# Designing an antibody against a Pseudomonas sulfotransferase

The target, a sulfotransferase family protein (residues unprefixed): MLSEKNNIIFVHIPKCGGTSVESAIWEDHEKTEENLWMGFLDKYHNKYQTGGLQHLKAIQIRQHIGRSKFDNFFKFSIVRNPFARIVSQFLYMESRPDLRDYIDMNADDSLITYLHKIQKRSHVQWEQQVSFLYDYKGNLLVDKVIQLEQINSLPEILKNNTPISIERIPRTNTNKFKYHYKDYLCTDSISMITDLYFEDFEAFGYSTSP

The starting antibody Fv (heavy H: and light L:, each numbered sequentially): VH: QVQLQESGPGLVAPSQSLSITCTVSGFSLSRFAVNWVRQPPGKGLEWLGMIHGIGITRYNSALKSRLSISKDNSKSQVFLKMNSLHTDDTARYYCARQKSLRSDYWGQGTTVTVSS VL: DIVLTQSPASLSASVGETVTITCRASGNIYNNLAWYQQKQGKSPQLLVYYASRLGDGVPSRFSGSGSGTQYSLKINSLQPDDFGSYYCQHIDNEHQTFGGGTKLEIK

In silico complex, binder last:
Amino acid sequence: MLSEKNNIIFVHIPKCGGTSVESAIWEDHEKTEENLWMGFLDKYHNKYQTGGLQHLKAIQIRQHIGRSKFDNFFKFSIVRNPFARIVSQFLYMESRPDLRDYIDMNADDSLITYLHKIQKRSHVQWEQQVSFLYDYKGNLLVDKVIQLEQINSLPEILKNNTPISIERIPRTNTNKFKYHYKDYLCTDSISMITDLYFEDFEAFGYSTSP
Amino acid sequence: QVQLQESGPGLVAPSQSLSITCTVSGFSLSRFAVNWVRQPPGKGLEWLGMIHGIGITRYNSALKSRLSISKDNSKSQVFLKMNSLHTDDTARYYCARQKSLRSDYWGQGTTVTVSS
Amino acid sequence: DIVLTQSPASLSASVGETVTITCRASGNIYNNLAWYQQKQGKSPQLLVYYASRLGDGVPSRFSGSGSGTQYSLKINSLQPDDFGSYYCQHIDNEHQTFGGGTKLEIK
Repeated sequence: MLSEKNNIIFVHIPKCGGTSVESAIWEDHEKTEENLWMGFLDKYHNKYQTGGLQHLKAIQIRQHIGRSKFDNFFKFSIVRNPFARIVSQFLYMESRPDLRDYIDMNADDSLITYLHKIQKRSHVQWEQQVSFLYDYKGNLLVDKVIQLEQINSLPEILKNNTPISIERIPRTNTNKFKYHYKDYLCTDSISMITDLYFEDFEAFGYSTSP
Repeated sequence: QVQLQESGPGLVAPSQSLSITCTVSGFSLSRFAVNWVRQPPGKGLEWLGMIHGIGITRYNSALKSRLSISKDNSKSQVFLKMNSLHTDDTARYYCARQKSLRSDYWGQGTTVTVSS
Repeated sequence: DIVLTQSPASLSASVGETVTITCRASGNIYNNLAWYQQKQGKSPQLLVYYASRLGDGVPSRFSGSGSGTQYSLKINSLQPDDFGSYYCQHIDNEHQTFGGGTKLEIK
């Protein structure tokens, strides 16, 4: 999302807690197409939402608003433990019949079967997090990257770099009583997730030991 | 072509601070982690710490209170600082690139001697 | 923190022999284990990563195996250039440690 008022850009990576961040910074009336909410750029909008609507990549935002404006705004993003993120997306597929159709997913598919199916078709919901933040030359396009697991540092980061003053990020949709992502993991799925997302583990400092 | 080069002071007095620079080329520090490793004369390898692409640092728990790792991505440089030096800190100091769960490229190392 | 117990500490062998070096972890390391060769006066060189994958340009006479807490490096048909020191490493993005090393000497 974009805020002209606060000179900020938030690159919202899927399944990294971005909805809570957006609710803390943007009022409901500010969640508009002009602020890149729901990402309605025609070339990215389709039946399966492969363009990612609110999940525009940093490079796409720069192309849309121009380099001068992009360079002058404070740019940040939230990243997440890749094991936790992919399990979260796997479970989210229950509420997404469009995405299940997109990868030919059955209701009883295991995490392993799901991991095989997402390798056959690209979608922003399961792309590597690095793809949202880096250009093709490996340059980081945002000013600050915060781990979701360290989200309590975000209020101070915003205070130091922007006019925004918030006390904390509300935790919405906590799932701790619903599942623990480690309960879905086995030796084979750990190996597959490590291979599929190894750049995320290294770039963002996440252990490959779940 | 990936390369790493360590540059350090050679000789340092006890209780002083050590500063070593790792200059890299052929890869982006904003994307890859860099490890620091030392080897005392005639002894094995000891991991000191690392800095990740986004600047997260991790340290050997036994040395954490004396270590600081930082970097300047625009200069392609990683910095190691160690405070309160002892003669036991005499070692060859290496930097190495981490990619996909391996340290695949190492510098030649620089020898630091801690002696009065 | 993970502790690696590498054995043997030293090993004598002849050219053409097959040797095995072992590395035991104090807890499950999920195949996050690398092997390095270090010749005297040189930097370490990667041999194996993720327990069993060969590094680029590494001869196929080197092989890694294991899982959980038990890992090994096997060197088939030792060549004169294979003598030196070998280290296992638990490599990760939060904490890392090396085994004590194995010195492989010509018999």

All structures and outcomes here are computed predictions, not laboratory measurements.

## 1. What do H:S28P, H:I54M and L:N93F do?

Prediction: The design comes out far behind the start, which remains the incumbent. L:N93 hydrogen-bonds to the backbone of F201 and Y206, whereas phenylalanine can only pack nearby. H:P28 likewise loses a bond to G138, while H:M54 keeps isoleucine's contacts. The missing bonds may explain the drop.

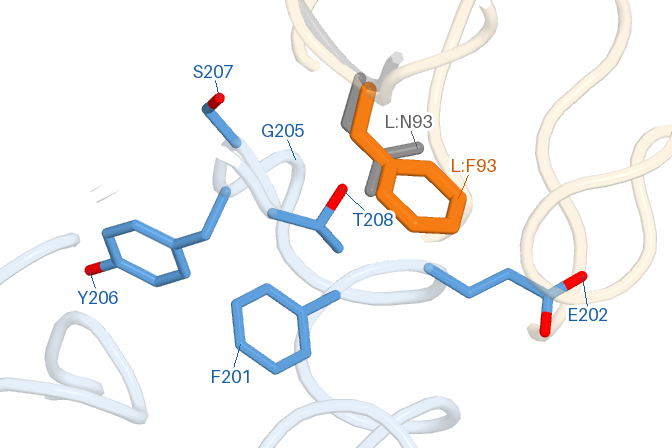
L:N93F near F201 and Y206, with the old side chain gray, the new orange and target residues blue. Only one of the repeated predictions is pictured each time, with dashes for its possible hydrogen bonds; the text counts only contacts that most of the models share.

## 2. How do H:R31Y, H:Q98E, H:L101P and L:N32Q fare?

Prediction: They are inferior by the score. H:E98 puts a negative charge beside E202, a plausible source of repulsion. H:Y31 also gives up a salt bridge to E199 and H:P101 leaves T208, although L:Q32 still bonds to T208 and S209.

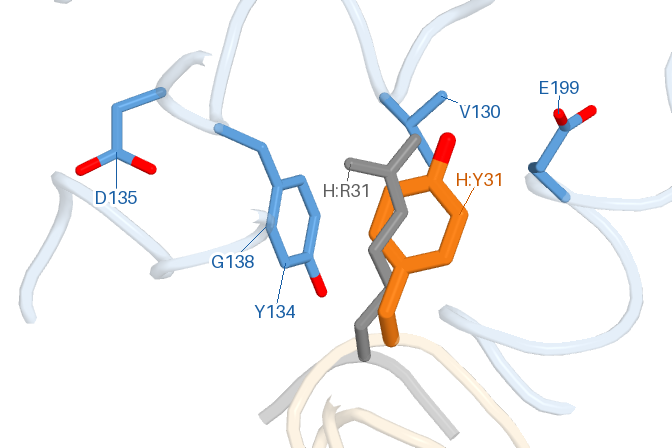
H:R31Y beside V130, Y134 and E199.

## 3. Does H:R58V matter?

Prediction: It is tolerated, scoring about level, and the incumbent stays. Valine loses arginine's hydrogen bond to the G205 backbone, suggesting that this bond is dispensable.

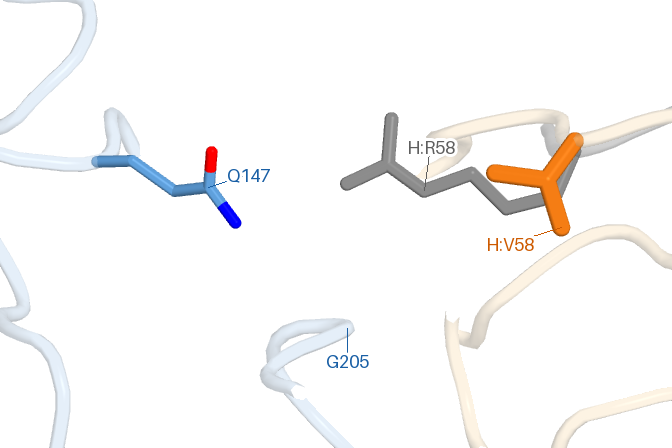
H:R58V near Q147 and G205.

## 4. What about H:I54V, H:I56L, L:Y30K and L:N93S?

Prediction: This design falls far behind. The original residues contact V145 and F204 (H:I54), Q147 (H:I56), I190 and P210 (L:Y30), and the target backbone (L:N93). The variant cannot be placed reliably, so its contacts offer no explanation.

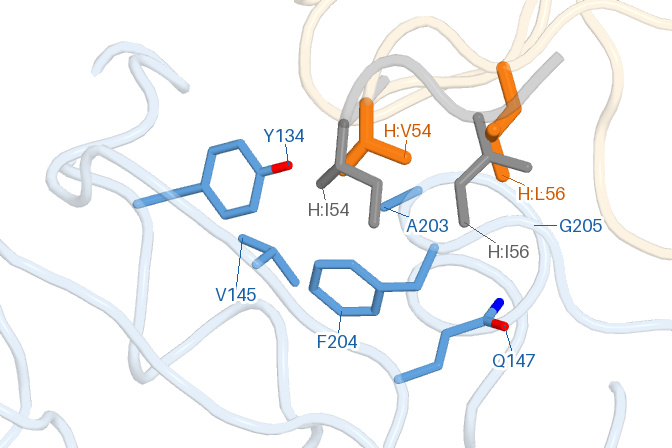
H:I54V and H:I56L near V145, Q147 and F204.

## 5. What follows from H:S30D, H:H52F and H:L101R?

Prediction: The design comes out ahead and becomes the incumbent. In CDR-H3, H:L101 rested against T208; arginine instead reaches T194 and forms a salt bridge with D195. H:D30 trades a backbone bond at G138 for one at L140, while H:F52 stays against G205 but loses histidine's bond to E202. Pairing with the acidic helix plausibly helps, though no mutation is tested alone.

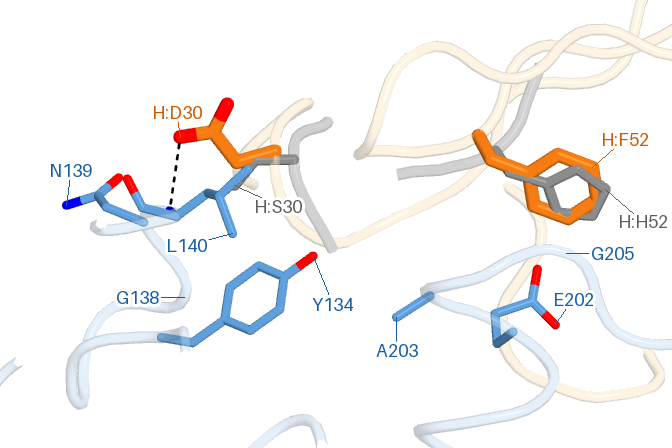
H:S30D and H:H52F near L140, E202 and G205.

## 6. How do H:K99D, H:R101M, L:Y30H and L:R53N compare?

Prediction: They are far inferior by the score. Both arginines that paired with D195 disappear, and H:D99 adds an acid at a position near E202. Poor charge matching is a reasonable guess, but there is no trustworthy complex to check.

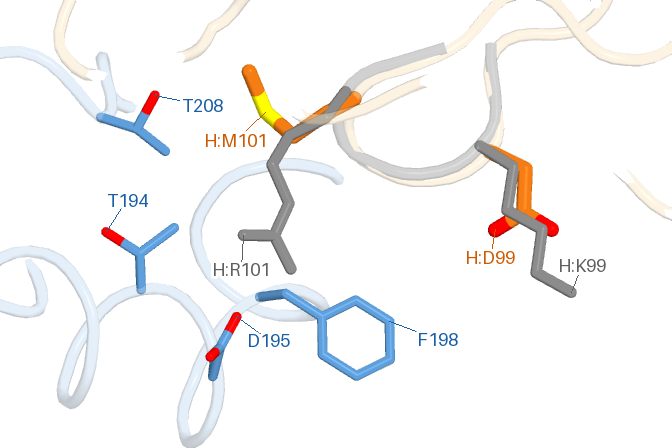
H:R101M and H:K99D laid onto the incumbent's pose, near D195 and F198.

## 7. What does L:N93P do alone?

Prediction: It is damaging. Proline still touches G205 and Y206 but cannot donate hydrogen bonds, and those to the F201 and Y206 backbone vanish. CDR-H1 also loses polar contacts with G138, L140 and E199, so the effect may spread across the interface.

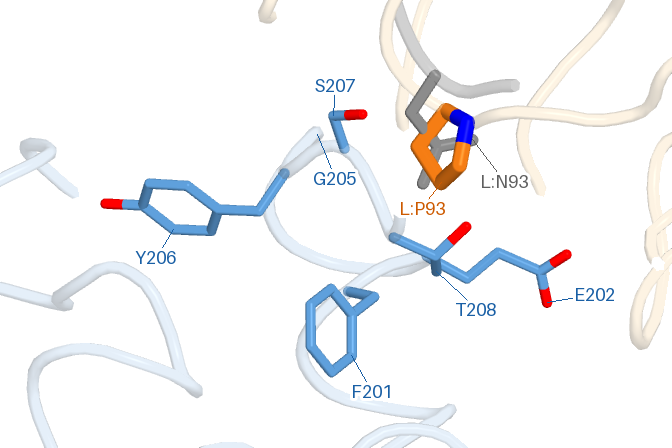
L:N93P beside F201, G205 and Y206.

## 8. What happens with H:I54W?

Prediction: This single mutation is severely damaging. In CDR-H2, H:I54 nestles against hydrophobic V145 and F204. Tryptophan is probably too bulky there, though its own placement is uncertain.

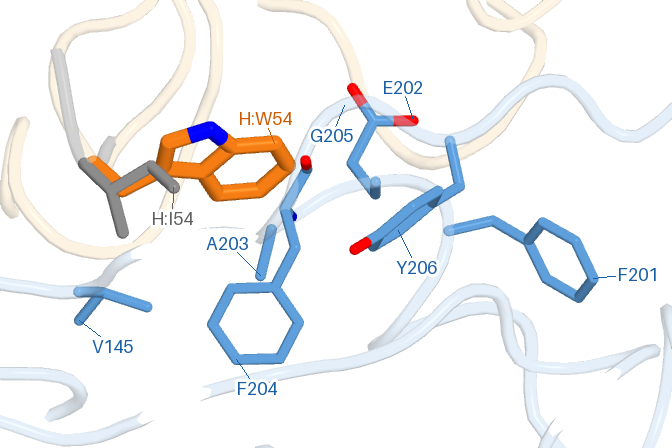
H:I54W laid onto the incumbent's pose, near V145 and F204.

## 9. Where do H:D30I, H:I56V, L:R53K and L:N93Y land?

Prediction: They land far behind. The mutations replace side chains bonding to L140, D195, F201 and Y206, and shorten the one against Q147. With no dependable structure, the cause remains unresolved.

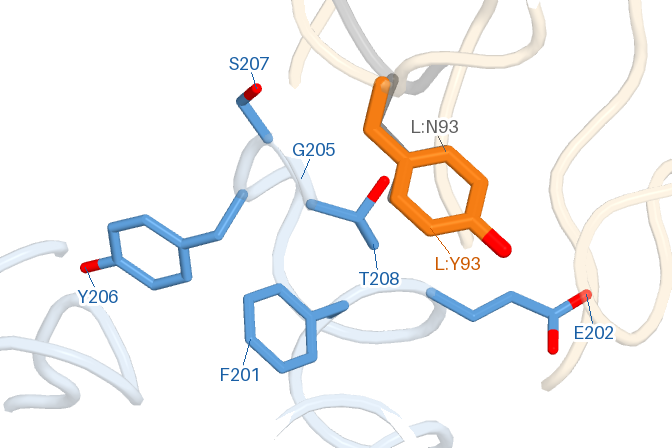
L:N93Y near F201 and Y206.

## 10. What does H:R31Y do by itself?

Prediction: It is advantageous and joins the incumbent. Tyrosine replaces the E199 salt bridge with a hydrogen bond and lies against Y134 and G138. A ring with a polar tip seems to suit this mixed surface. Design 2's setback therefore probably reflects its other mutations or its different background.

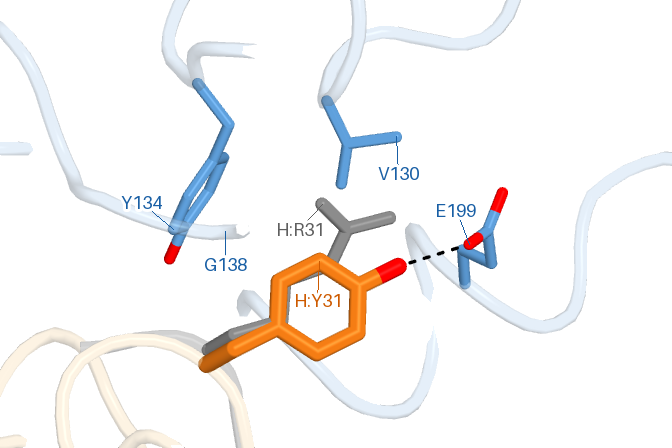
H:R31Y among Y134, G138 and E199.

## 11. What comes of H:F32L, H:Q98R, H:S103T and L:I91S?

Prediction: The design is superior by the score, and all four carry forward. Direct contacts do not explain why: H:R98 only grazes E202, as glutamine did, and the others make no consistent contact. The benefit may be indirect, since H:Y31 gains packing against V130, and H:R101 against D195 and F198.

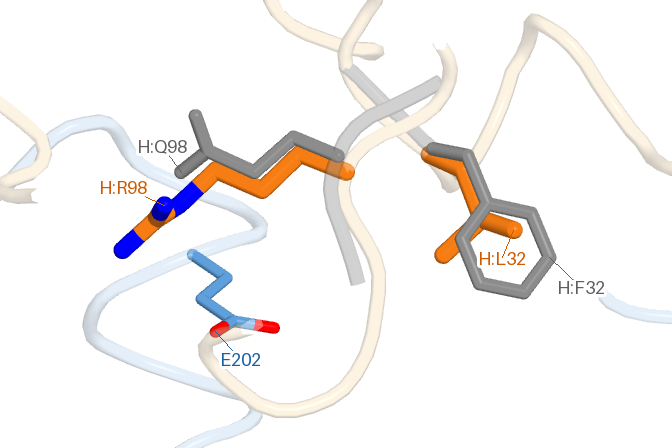
H:Q98R and H:F32L shown with E202.

## 12. How about H:R101Y, L:I29V, L:Y50H and L:R53E?

Prediction: Together they are strongly damaging. Both salt bridges to D195 go, as does the bond from L:Y50 to S191. H:Y101 finds F201, Y206 and T208 instead, apparently too little compensation for loosening the hold on the acidic helix.

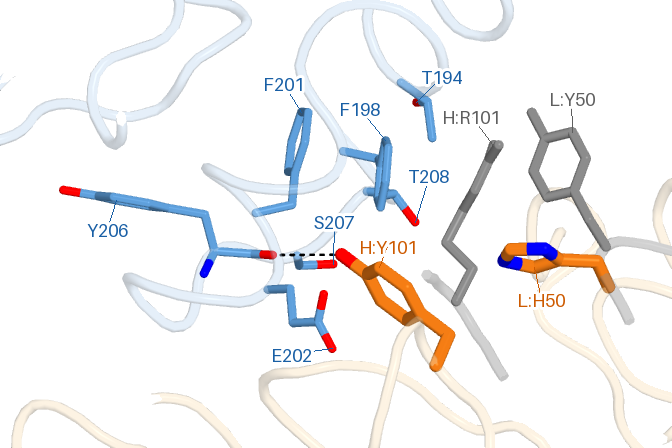
H:R101Y and L:Y50H with T194, F201 and T208.

## 13. Does L:E94Q change anything?

Prediction: It comes out about even and is not adopted. Glutamine settles against S207, which glutamate only brushed, but neither that contact nor the charge seems important.

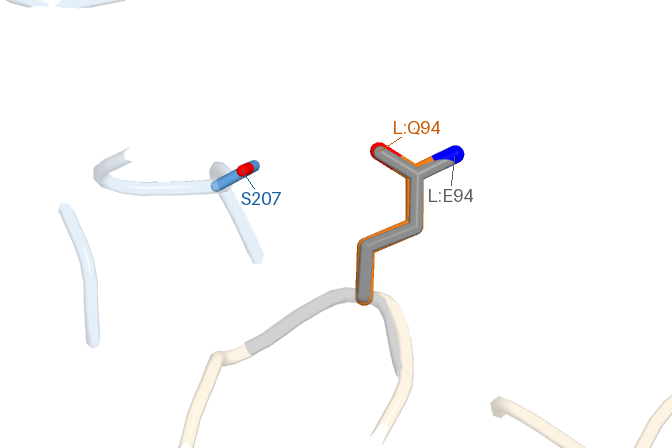
L:E94Q beside S207.

## 14. How do H:I54F, H:S100L and L:Y30M perform?

Prediction: The design trails far behind, with no reliable placement. It enlarges H:I54 beside V145 and H:S100 beside F198, and removes the ring lying against I190 and P210. Crowding would echo design 8, but any of the three could contribute.

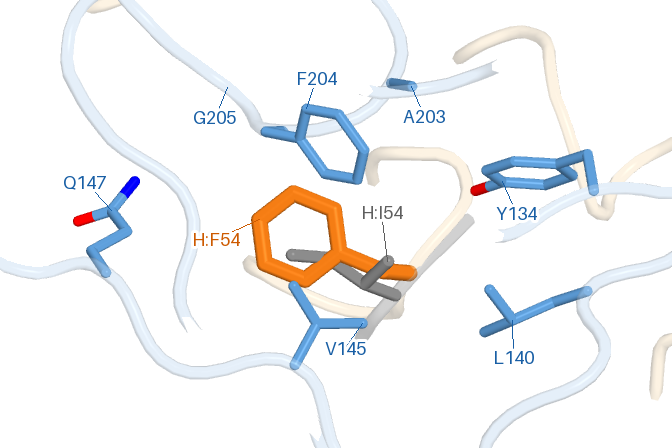
H:I54F near V145 and F204.

## 15. What results from H:S28P, H:R101P and L:N93Y?

Prediction: This combination is inferior by the score. H:P101 still touches D195 and F198 but loses the salt bridge. H:P28 and L:Y93 forfeit bonds to the target backbone, although the tyrosine gains one to E202. Packing appears to substitute poorly for these polar contacts.

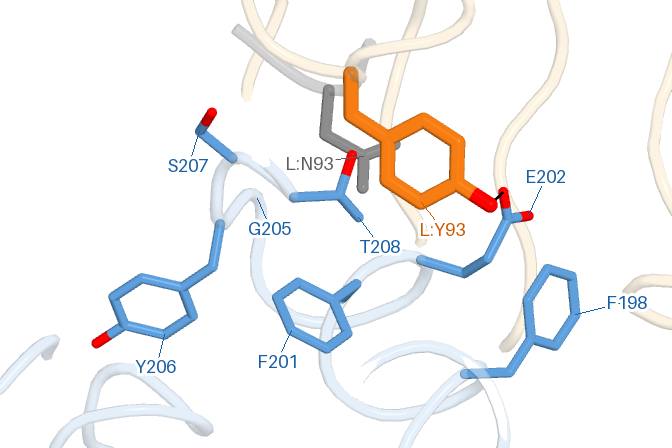
L:N93Y near F201, E202 and T208.

## What does this target want from a binder?

Design 11 is the best overall, far ahead of the start in the prediction. It carries H:S30D, H:R31Y, H:F32L, H:H52F, H:Q98R, H:L101R, H:S103T and L:I91S.

Its sequence: VH: QVQLQESGPGLVAPSQSLSITCTVSGFSLDYLAVNWVRQPPGKGLEWLGMIFGIGITRYNSALKSRLSISKDNSKSQVFLKMNSLHTDDTARYYCARRKSRRTDYWGQGTTVTVSS VL: DIVLTQSPASLSASVGETVTITCRASGNIYNNLAWYQQKQGKSPQLLVYYASRLGDGVPSRFSGSGSGTQYSLKINSLQPDDFGSYYCQHSDNEHQTFGGGTKLEIK

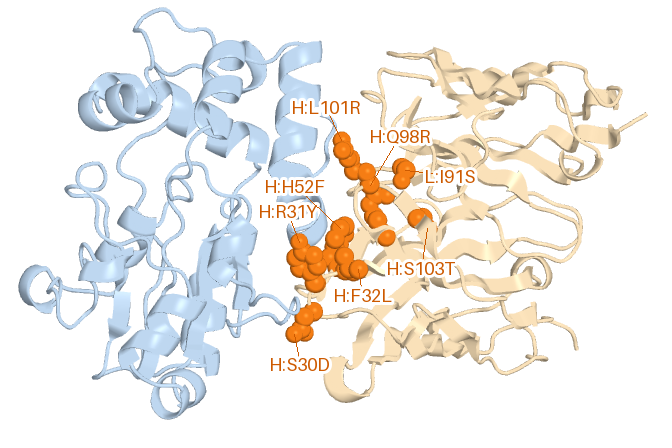
The final complex, with the target pale blue, the binder pale orange and mutated side chains as orange spheres.

The predictions favor three side chains supported by single mutations: compact, hydrophobic H:I54 against V145 and F204; the small amide of L:N93 bonding to the F201 and Y206 backbone; and aromatic H:Y31 spanning Y134 and E199.

Grouped mutations suggest, less firmly, keeping positive H:R101 and L:R53 at D195, polar H:D30 at L140, and the ring of L:Y30 against I190 and P210. H:R58 and L:E94 each tolerate the substitution tried.

For predicted binding, avoid bulky rings in place of H:I54, proline or aromatics in place of L:N93, added acids near E202, and loss of the salt bridges to D195.